The binder covered a largely helical surface of its target, a ferritin/DPS domain-containing protein from unclassified Caudoviricetes. Charged side chains mingled there with a few hydrophobic ones, and loops bordered the patch. The binder was a nanobody of 113 residues, numbered here sequentially rather than by an antibody scheme. All structures and binding outcomes were predictions, with no measurements behind them.

Target sequence: MGNYSTAYYSAVALANDMKHVHTHAKGTLFDNIHNICNEYYEKANEEADTLAELAIEKEEAIMNPSYLLDGLDYKPTNYSRYSFELAMHTVMDCIEKYLVVLANLRNKTDDPSVQSLLDDMMRYWNKEKDYKIKARLADSDWE

Starting design: QVQLQESGGGLVQPGGSLRLSCAASGTTVSEHGMGWYRQAPGKERELVASITSSGFTYYAESVEGRFTISRDNVKNTLYLQMNSLKPEDTAMYYCRDFFYDSWGQGTQVTVSS

Modelled complex:
């Protein structure tokens, strides 16, 4: 599987995981979880589209997402409900996995326009993980 | 039914170390995210450290570099290694499973000269 195709599938996986947390949010912070995960779902899909187009441009084959992780070591999130603490830690876990894939692709491309694009993607998700999620966990009392 | 049992607290001088343990039953420590919280007298509980199901860790700014969260899947136990302890670390420490929202009974850590 090519490097751009791997990044594409990782973005689709992130979108699917964010959708699952979004639809299974529970508790007093339901609206916060619901809205945050919807934002990440939309952003991940935007990036999936971009990465699919890059894979096509680089002449890498892209399979139907239904076969997305057949050969990959990937475990989607699948809890029946997400309270705030579980949701935020799940989101952090999912973002970290995606950032690893983006960083690997970044290290393997020498096209400056692609490097700039990947840097923008990684900057967005690092800010979400290291600033916003961290801030939400710091303000989290026992609920 | 999930049960969490903390241990390893005690009285320690500033600069000392302690290792807290949280023995789990009814859940596995690696299946869900888990974390350590603390509550000082008159204050609300705060998240000190956590570990995701995949093993990524979070630390509160006040303890980063001094505390280390870990788990032992064979013993089904969550740990908090606490180094360079300060009087401000004095609190009751609790472990928590994020899926079941289960808490232990707590273990007291007192840092006093």
């Amino acid at each position: 599987m090519g490097n751009y195709s791997t990044a594409y599938y990782s973005a689709v996986a992130l979108a699917n995981d964010m959708k699952h947390v979004h639809t299974h949010a529970k508790g007093t912070l339901f609206d916060n979880i619901h809205n945050i995960c919807n934002e990440y779902y939309e952003k991940a899909n935007e990036e999936a589209d971009t990465l699919a187009e890059l894979a096509i441009e680089k002449e890498e084959a892209i399979m139907n997402p239904s076969y997305l992780l057949d050969g990959l070591d990937y475990k989607p999130t699948n809890y029946s409900r997400y309270s705030f603490e579980l949701a935020m830690h799940t989101v952090m876990d999912c973002i970290e996995k995606y950032l690893v894939v983006l960083a690997n692709l970044r290290n393997k491309t020498d096209d400056p326009s692609v490097q700039s694009l990947l840097d923008d993607m990684m900057r967005y998700w690092n800010k979400e993980k290291d600033y916003k999620i961290k801030a939400r966990l710091a303000d989290s009392d026992w609920e | 039914q999930v049960q969490l049992q903390e241990s390893g607290g005690g009285l320690v001088q500033p600069g000392g170390s302690l290792r807290l343990s949280c023995a789990a039953s009814g859940t596995t420590v690696s299946e869900h995210g888990m974390g350590w919280y603390r509550q000082a007298p008159g204050k609300e509980r705060e998240l000190v450290a956590s570990i995701t199901s995949s093993g990524f860790t979070y630390y509160a700014e006040s303890v980063e570099g001094r505390f280390t969260i870990s788990r032992d899947n064979v013993k089904n136990t969550l740990y908090l290694q606490m180094n360079s302890l300060k009087p401000e670390d004095t609190a009751m420490y609790y472990c928590r499973d994020f899926f079941y929202d289960s808490w232990g009974q707590g273990t007291q850590v007192t840092v006093s000269s």

At the outset, the binder's CDR2 lay against target H89, D93, E96, K97, K134 and L137. CDR3 met target Y79, R81, E85, L86 and H89, while CDR1 also touched Y79. From the framework, Y37 hydrogen-bonded to target E85 and L47 rested on target L137. This was the first working design, meaning the best so far, on which each candidate was built and against which it was judged.

## Candidate 1: F98W, D101T

In CDR3, F98 had packed against target E85, L86 and H89, and D101 had formed a salt bridge with target R81. Once F98W and D101T were made, the predicted interaction was severely undermined. No reliable pose emerged. The larger indole may have crowded the helix, and threonine could not supply the charge pair, but the two effects were not separated.

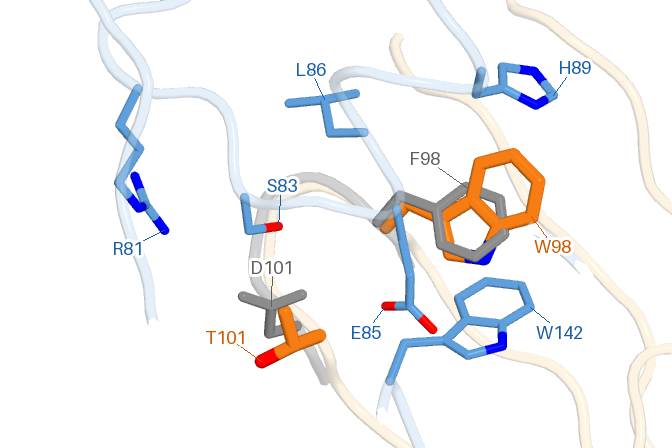
F98W and D101T near target R81, E85, L86 and H89, with old side chains gray, new ones orange and target residues blue. The close-ups each come from a single predicted structure, whose polar contacts are dashed; the text goes by what most predictions agree on, which may be fewer bonds.

## Candidate 2: S50N, Y59T, F98Y

In CDR2, S50 had hydrogen-bonded to target H89 and Y59 had grazed target K134. F98 in CDR3 also lay against H89. Per the model, binding after S50N, Y59T and F98Y moved sharply downward. The binder could not be placed with confidence. Two mutations enlarged side chains beside target H89, where room may have been limited.

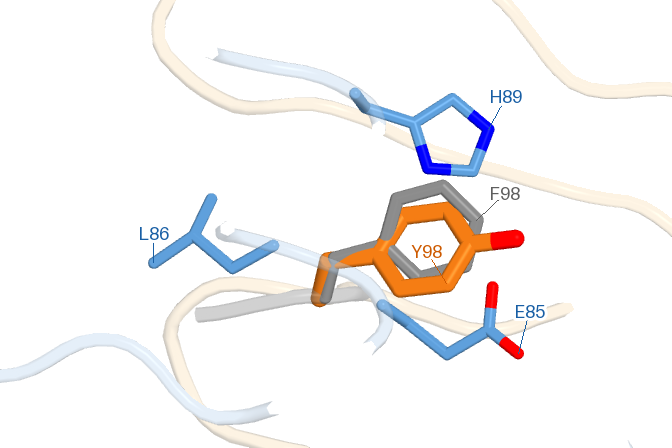
F98Y laid onto the earlier design's pose, with target E85, L86 and H89.

## Candidate 3: S53A, Y58H, R96K

In CDR2, S53 had brushed target Y79 and D93, and Y58 had rested on target K134 and L137. R96 in CDR3 had leaned on target E85. Modeled together, S53A, Y58H and R96K appeared to enhance binding, and this became the working design.

A53 only grazed target D93, H58 packed against target M92, and K96 added a salt bridge to target E85. Elsewhere, binder H32 gained a hydrogen bond to target Y79, binder S54 lost one to target K97, and binder D101 sat near the like charge of E85. The salt bridge was a plausible benefit, but this candidate isolated no mutation.

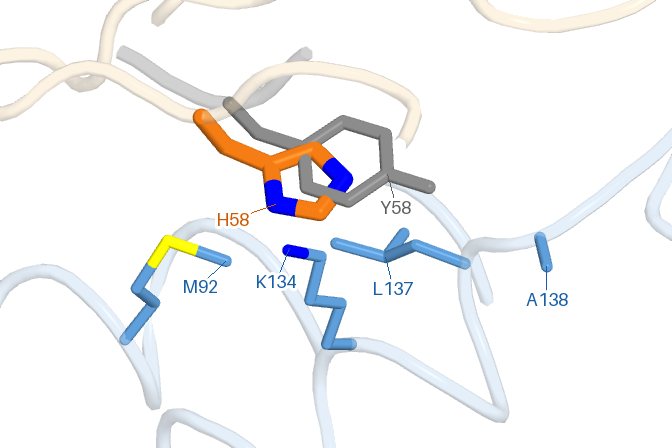
Y58H with target M92, K134, L137 and A138.

## Candidate 4: E31D, S54R

E31 in CDR1 had made a backbone hydrogen bond to target Y79. S54 in CDR2 had held target D93 through both backbone and hydroxyl. For the E31D, S54R variant, predicted affinity fell steeply. Both positions kept their backbone bonds, and R54 formed a salt bridge with D93 while lying against target K97. These contacts did not readily explain the loss, though a long cation beside K97 may have been a poor substitute for a compact hydroxyl.

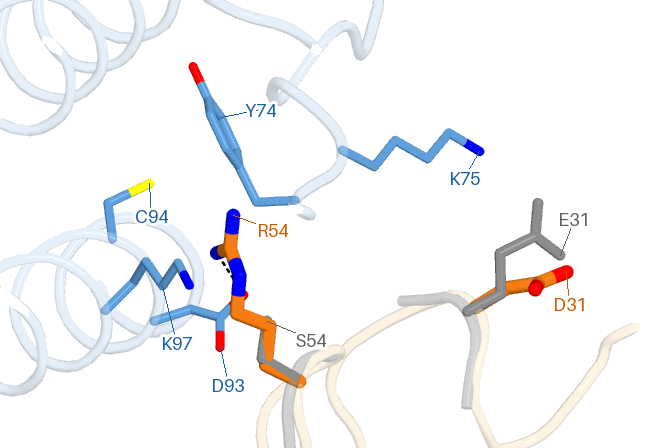
S54R and E31D with target Y74, K75, D93 and K97.

## Candidate 5: S50M, S54T

Both CDR2 serines had made hydrogen bonds, S50 to target H89 and S54 to target D93. S50M with S54T made computed binding much weaker. There was no trustworthy pose to inspect. Methionine removed a hydroxyl and added length, while threonine kept its hydroxyl but added a branch that may have disturbed the loop.

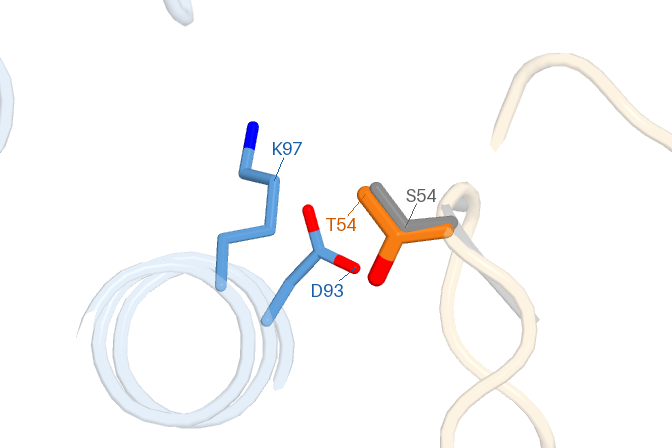
S54T laid onto the earlier design's pose, with target D93 and K97.

## Candidate 6: T52Y, S54R, D101H

T52 and S54 in CDR2 had both hydrogen-bonded to target D93, and D101 in CDR3 had sat close to target E85. The predicted effect of T52Y, S54R and D101H on binding was strongly unfavorable. The pose was left uncertain. Replacing the small donors around D93 with bulky residues probably outweighed any relief of repulsion near E85.

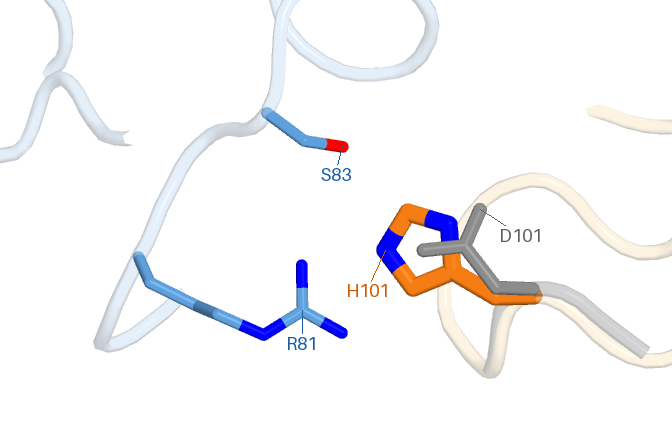
D101H laid onto the earlier design's pose, with target R81 and S83.

## Candidate 7: H32I, S54Y

H32 in CDR1 had packed against target Y79 and hydrogen-bonded to it, while binder S54 held target D93. Once H32I and S54Y were made, the modeled interaction was badly undermined. No dependable contacts could be assigned. Isoleucine lacked a hydrogen-bonding side chain, and tyrosine likely carried its hydroxyl too far out to stand in for serine.

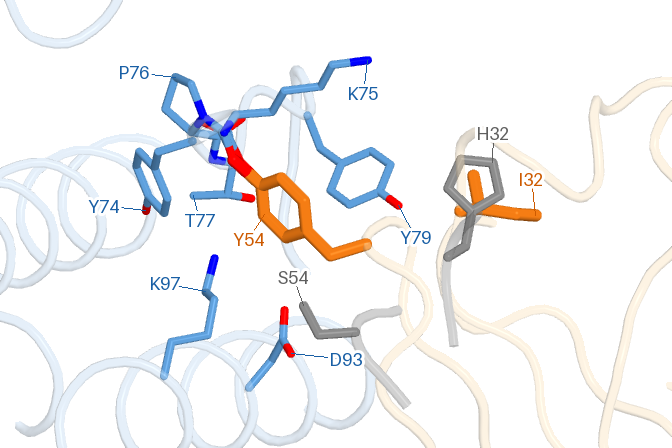
S54Y and H32I with target residues including Y79, D93 and K97.

## Candidate 8: S50Y, H58A

In CDR2, S50 had hydrogen-bonded to target H89 and H58 had covered target M92. Per the model, binding after S50Y and H58A moved far downward. The complex had no convincing geometry. Tyrosine may have been too large beside H89, alanine too short to reach M92, or both.

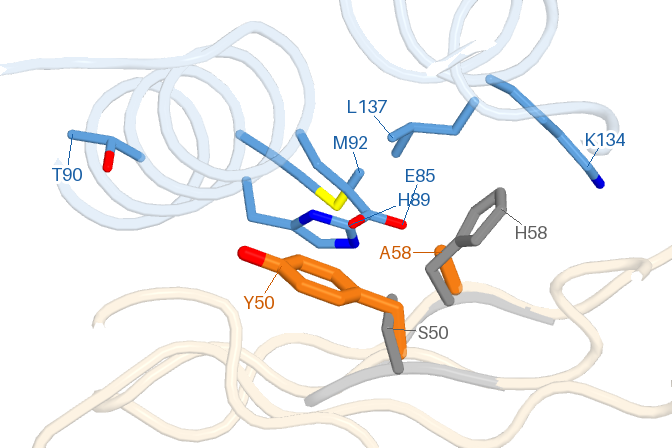
S50Y and H58A laid onto the earlier design's pose, with target H89, M92, K134 and L137.

## Candidate 9: S54V, H58W

Binder S54 had offered its hydroxyl to target D93, and binder H58 its ring to target M92. S54V and H58W, modeled together, appeared to impair binding greatly. No firm pose resulted. Valine would have put a nonpolar branch beside a carboxylate, which could account for the loss whether or not tryptophan fitted.

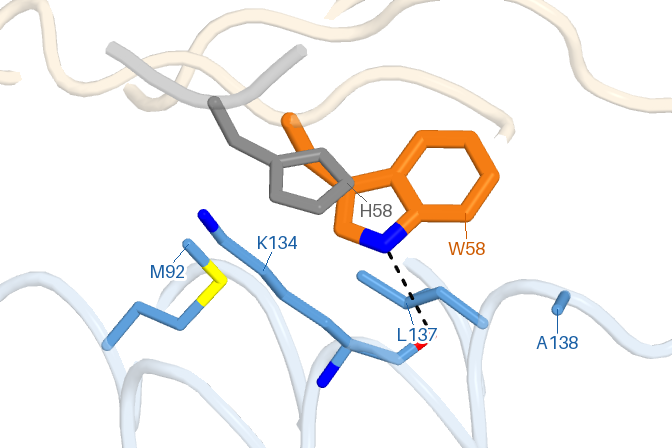
H58W with target M92, K134, L137 and A138.

## Candidate 10: S54D, G55S

In CDR2, S54 had hydrogen-bonded to target D93, which neighboring G55 touched only lightly. For the S54D, G55S variant, expected affinity fell. D54 formed a salt bridge with target K97 but faced D93 with a like charge in place of the hydrogen bonds, and S55 made no lasting contact. Binder H32 also lost its hydrogen bond to target Y79. Repulsion from D93, perhaps partly offset by K97, was a likely cause, though losing glycine's flexibility could have contributed.

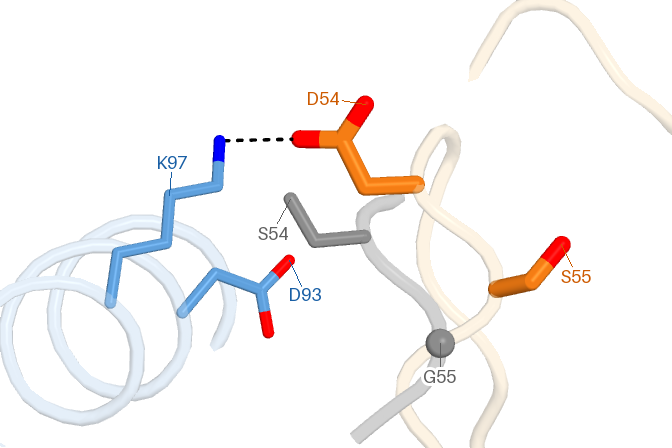
S54D and G55S with target D93 and K97.

## Candidate 11: S50P, F56V, D101Q

In CDR2, S50 had bonded to target H89, and F56 had spread across target D93, E96 and K97. D101 in CDR3 lay near target E85. S50P, F56V and D101Q made predicted binding much weaker. The binder's placement was unresolved. Proline may have distorted the strand entering CDR2, and valine probably could not span the surface that phenylalanine had covered.

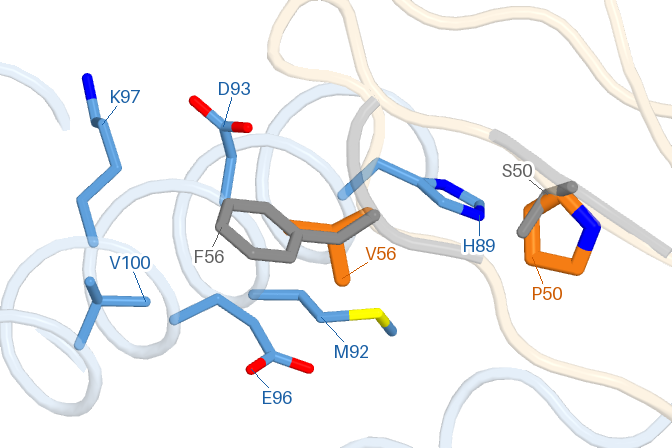
F56V and S50P laid onto the earlier design's pose, with target H89, D93, E96 and K97.

## Candidate 12: H58Y, K96R

H58 in CDR2 had touched target M92, and K96 in CDR3 had paired with target E85. H58Y and K96R restored the starting residues, and their computed effect on binding was roughly null. The working design kept H58 and K96.

Y58 lay against target M92, K134 and L137, while R96 touched E85 without a salt bridge. This candidate differed from the start only by S53A, which suggested that alanine had supplied much of the gain in candidate 3. Its faint contact with the target did not explain why.

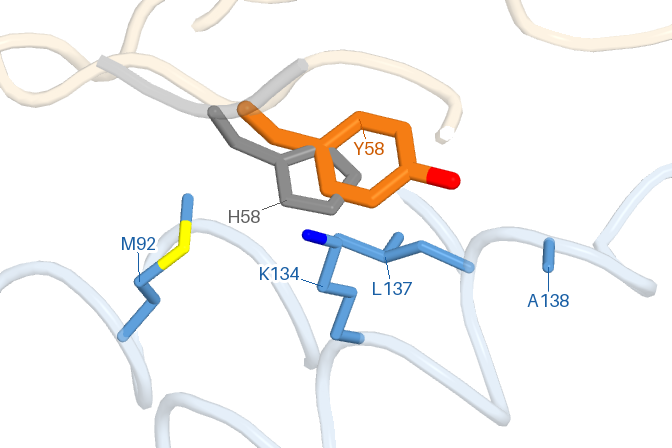
H58Y with target M92, K134, L137 and A138.

## Candidate 13: S30N, F99Y

S30 in CDR1 had made no persistent contact. F99 in CDR3 had packed against target Y79 and L86, with a backbone hydrogen bond to target R81. Once S30N and F99Y were made, the predicted interaction was strengthened, and both entered the working design. N30 stayed clear of the target, and Y99 retained the packing but not the bond to R81. The contacts offered no clear reason for the gain, and neither mutation was tried alone.

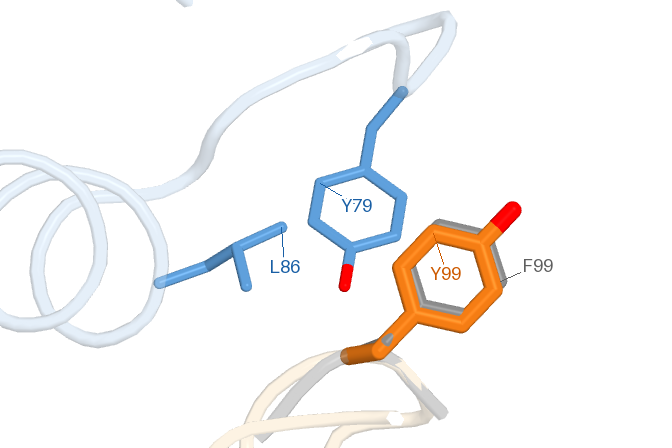
F99Y with target Y79 and L86.

## Candidate 14: F56M, Y99N

F56 in CDR2 had by now covered target D93, E96, K97 and V100, while Y99 in CDR3 rested on target Y79 and L86. Per the model, binding after F56M and Y99N moved steeply downward. M56 lay against target M92, E96 and K129, and binder H58 lost its contact with M92. N99 kept Y79 but no longer reached L86. Removing both rings probably cost more in packing than a recovered salt bridge between binder D101 and target R81 could repay.

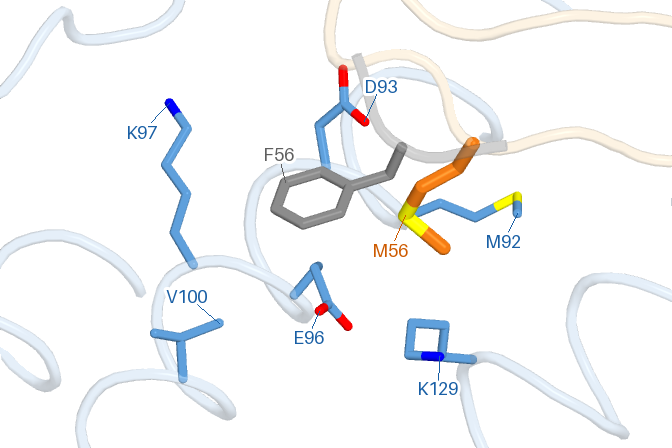
F56M with target M92, E96, K97, V100 and K129.

## Candidate 15: K96R, D101A

In CDR3, K96 had formed a salt bridge with target E85, while D101 held a negative charge near that same glutamate. Modeled together, K96R and D101A appeared to enhance binding, and both were carried forward.

R96 formed salt bridges with target E85 and E143 and lay against target W142. A101 made no steady contact. Framework R45 and L47 gained backbone-to-backbone hydrogen bonds with target S140 and A138, respectively. Meanwhile, binder E31 lost its bond to target Y79, and binder S50 largely released target H89.

Removing the aspartate may have let the target's acidic tail approach the arginine. That would fit candidate 12, where R96 made no such bridges with D101 present, but D101A was never isolated.

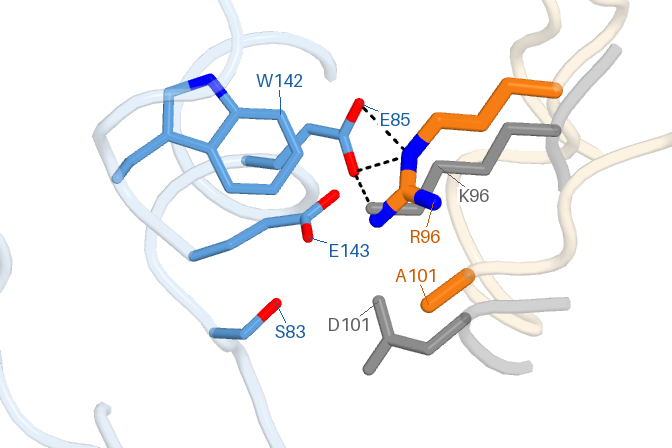
K96R and D101A with target S83, E85, W142 and E143.

## Candidate 16: S50M, T52S, S54R

In CDR2, S50 now only skimmed target H89. T52 and S54 had hydrogen-bonded to target D93, with S54 also touching target K97. For the S50M, T52S, S54R variant, predicted affinity fell sharply. No credible pose was found. As in earlier candidates, larger residues at binder positions 50 and 54 may have kept CDR2 from settling against the helix.

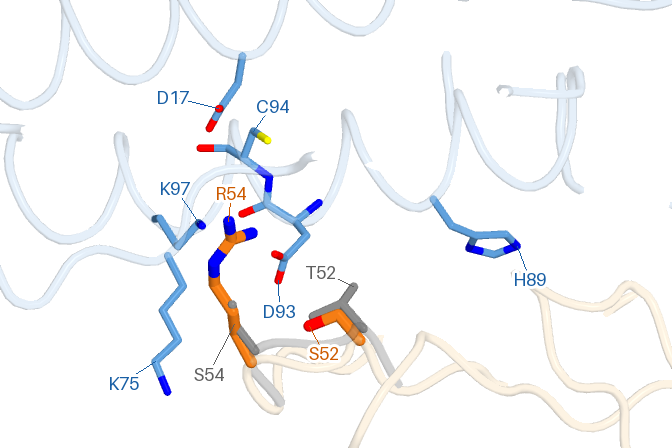
S54R and T52S laid onto the earlier design's pose, with target H89, D93 and K97.

## The final design

Candidate 15 was the best overall, with predicted binding far better than the start. It carried S30N, S53A, Y58H, F99Y and D101A, with position 96 back at its original arginine.

Final sequence: QVQLQESGGGLVQPGGSLRLSCAASGTTVNEHGMGWYRQAPGKERELVASITASGFTHYAESVEGRFTISRDNVKNTLYLQMNSLKPEDTAMYYCRDFYYASWGQGTQVTVSS

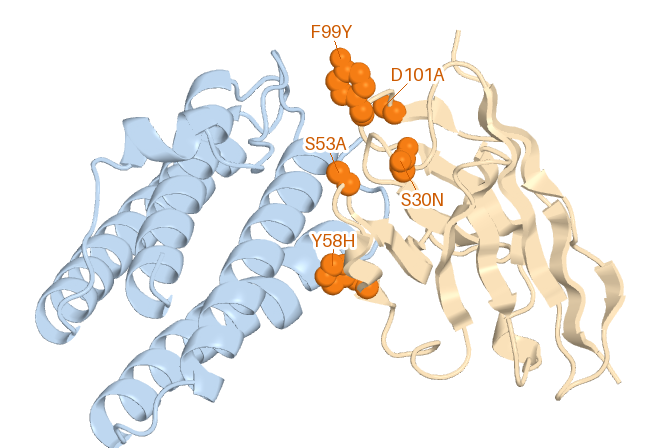
The whole final complex, with the target pale blue, the binder pale orange and side chains that differ from the start as orange spheres.

## What the target wanted

In CDR2, the predictions favored small hydroxyl side chains, T52 and S54, around target D93, with alanine between them. They also favored an aromatic F56 over target E96, K97 and V100. Binder H58 met target M92 and E96, though tyrosine there had done about as well alongside R96.

In CDR3, they favored rings: F98 against target E85 and H89, and Y99 against target L86 and Y79, the latter also held by H32 of CDR1. Binder R96, accompanied by a small, neutral A101, linked target E85 to W142 and E143. Framework Y37, R45, L47 and W103 completed the hold on the target's C-terminal end.

The predictions disfavored every candidate that replaced binder S50 or S54, enlarged F98 or removed the ring of F56. Those mutations always came with others, so individual blame remained an inference. On that evidence, the things to avoid were added bulk beside target H89 and D93, acidic side chains facing target D93 or E85, and the loss of aromatic packing along the helix.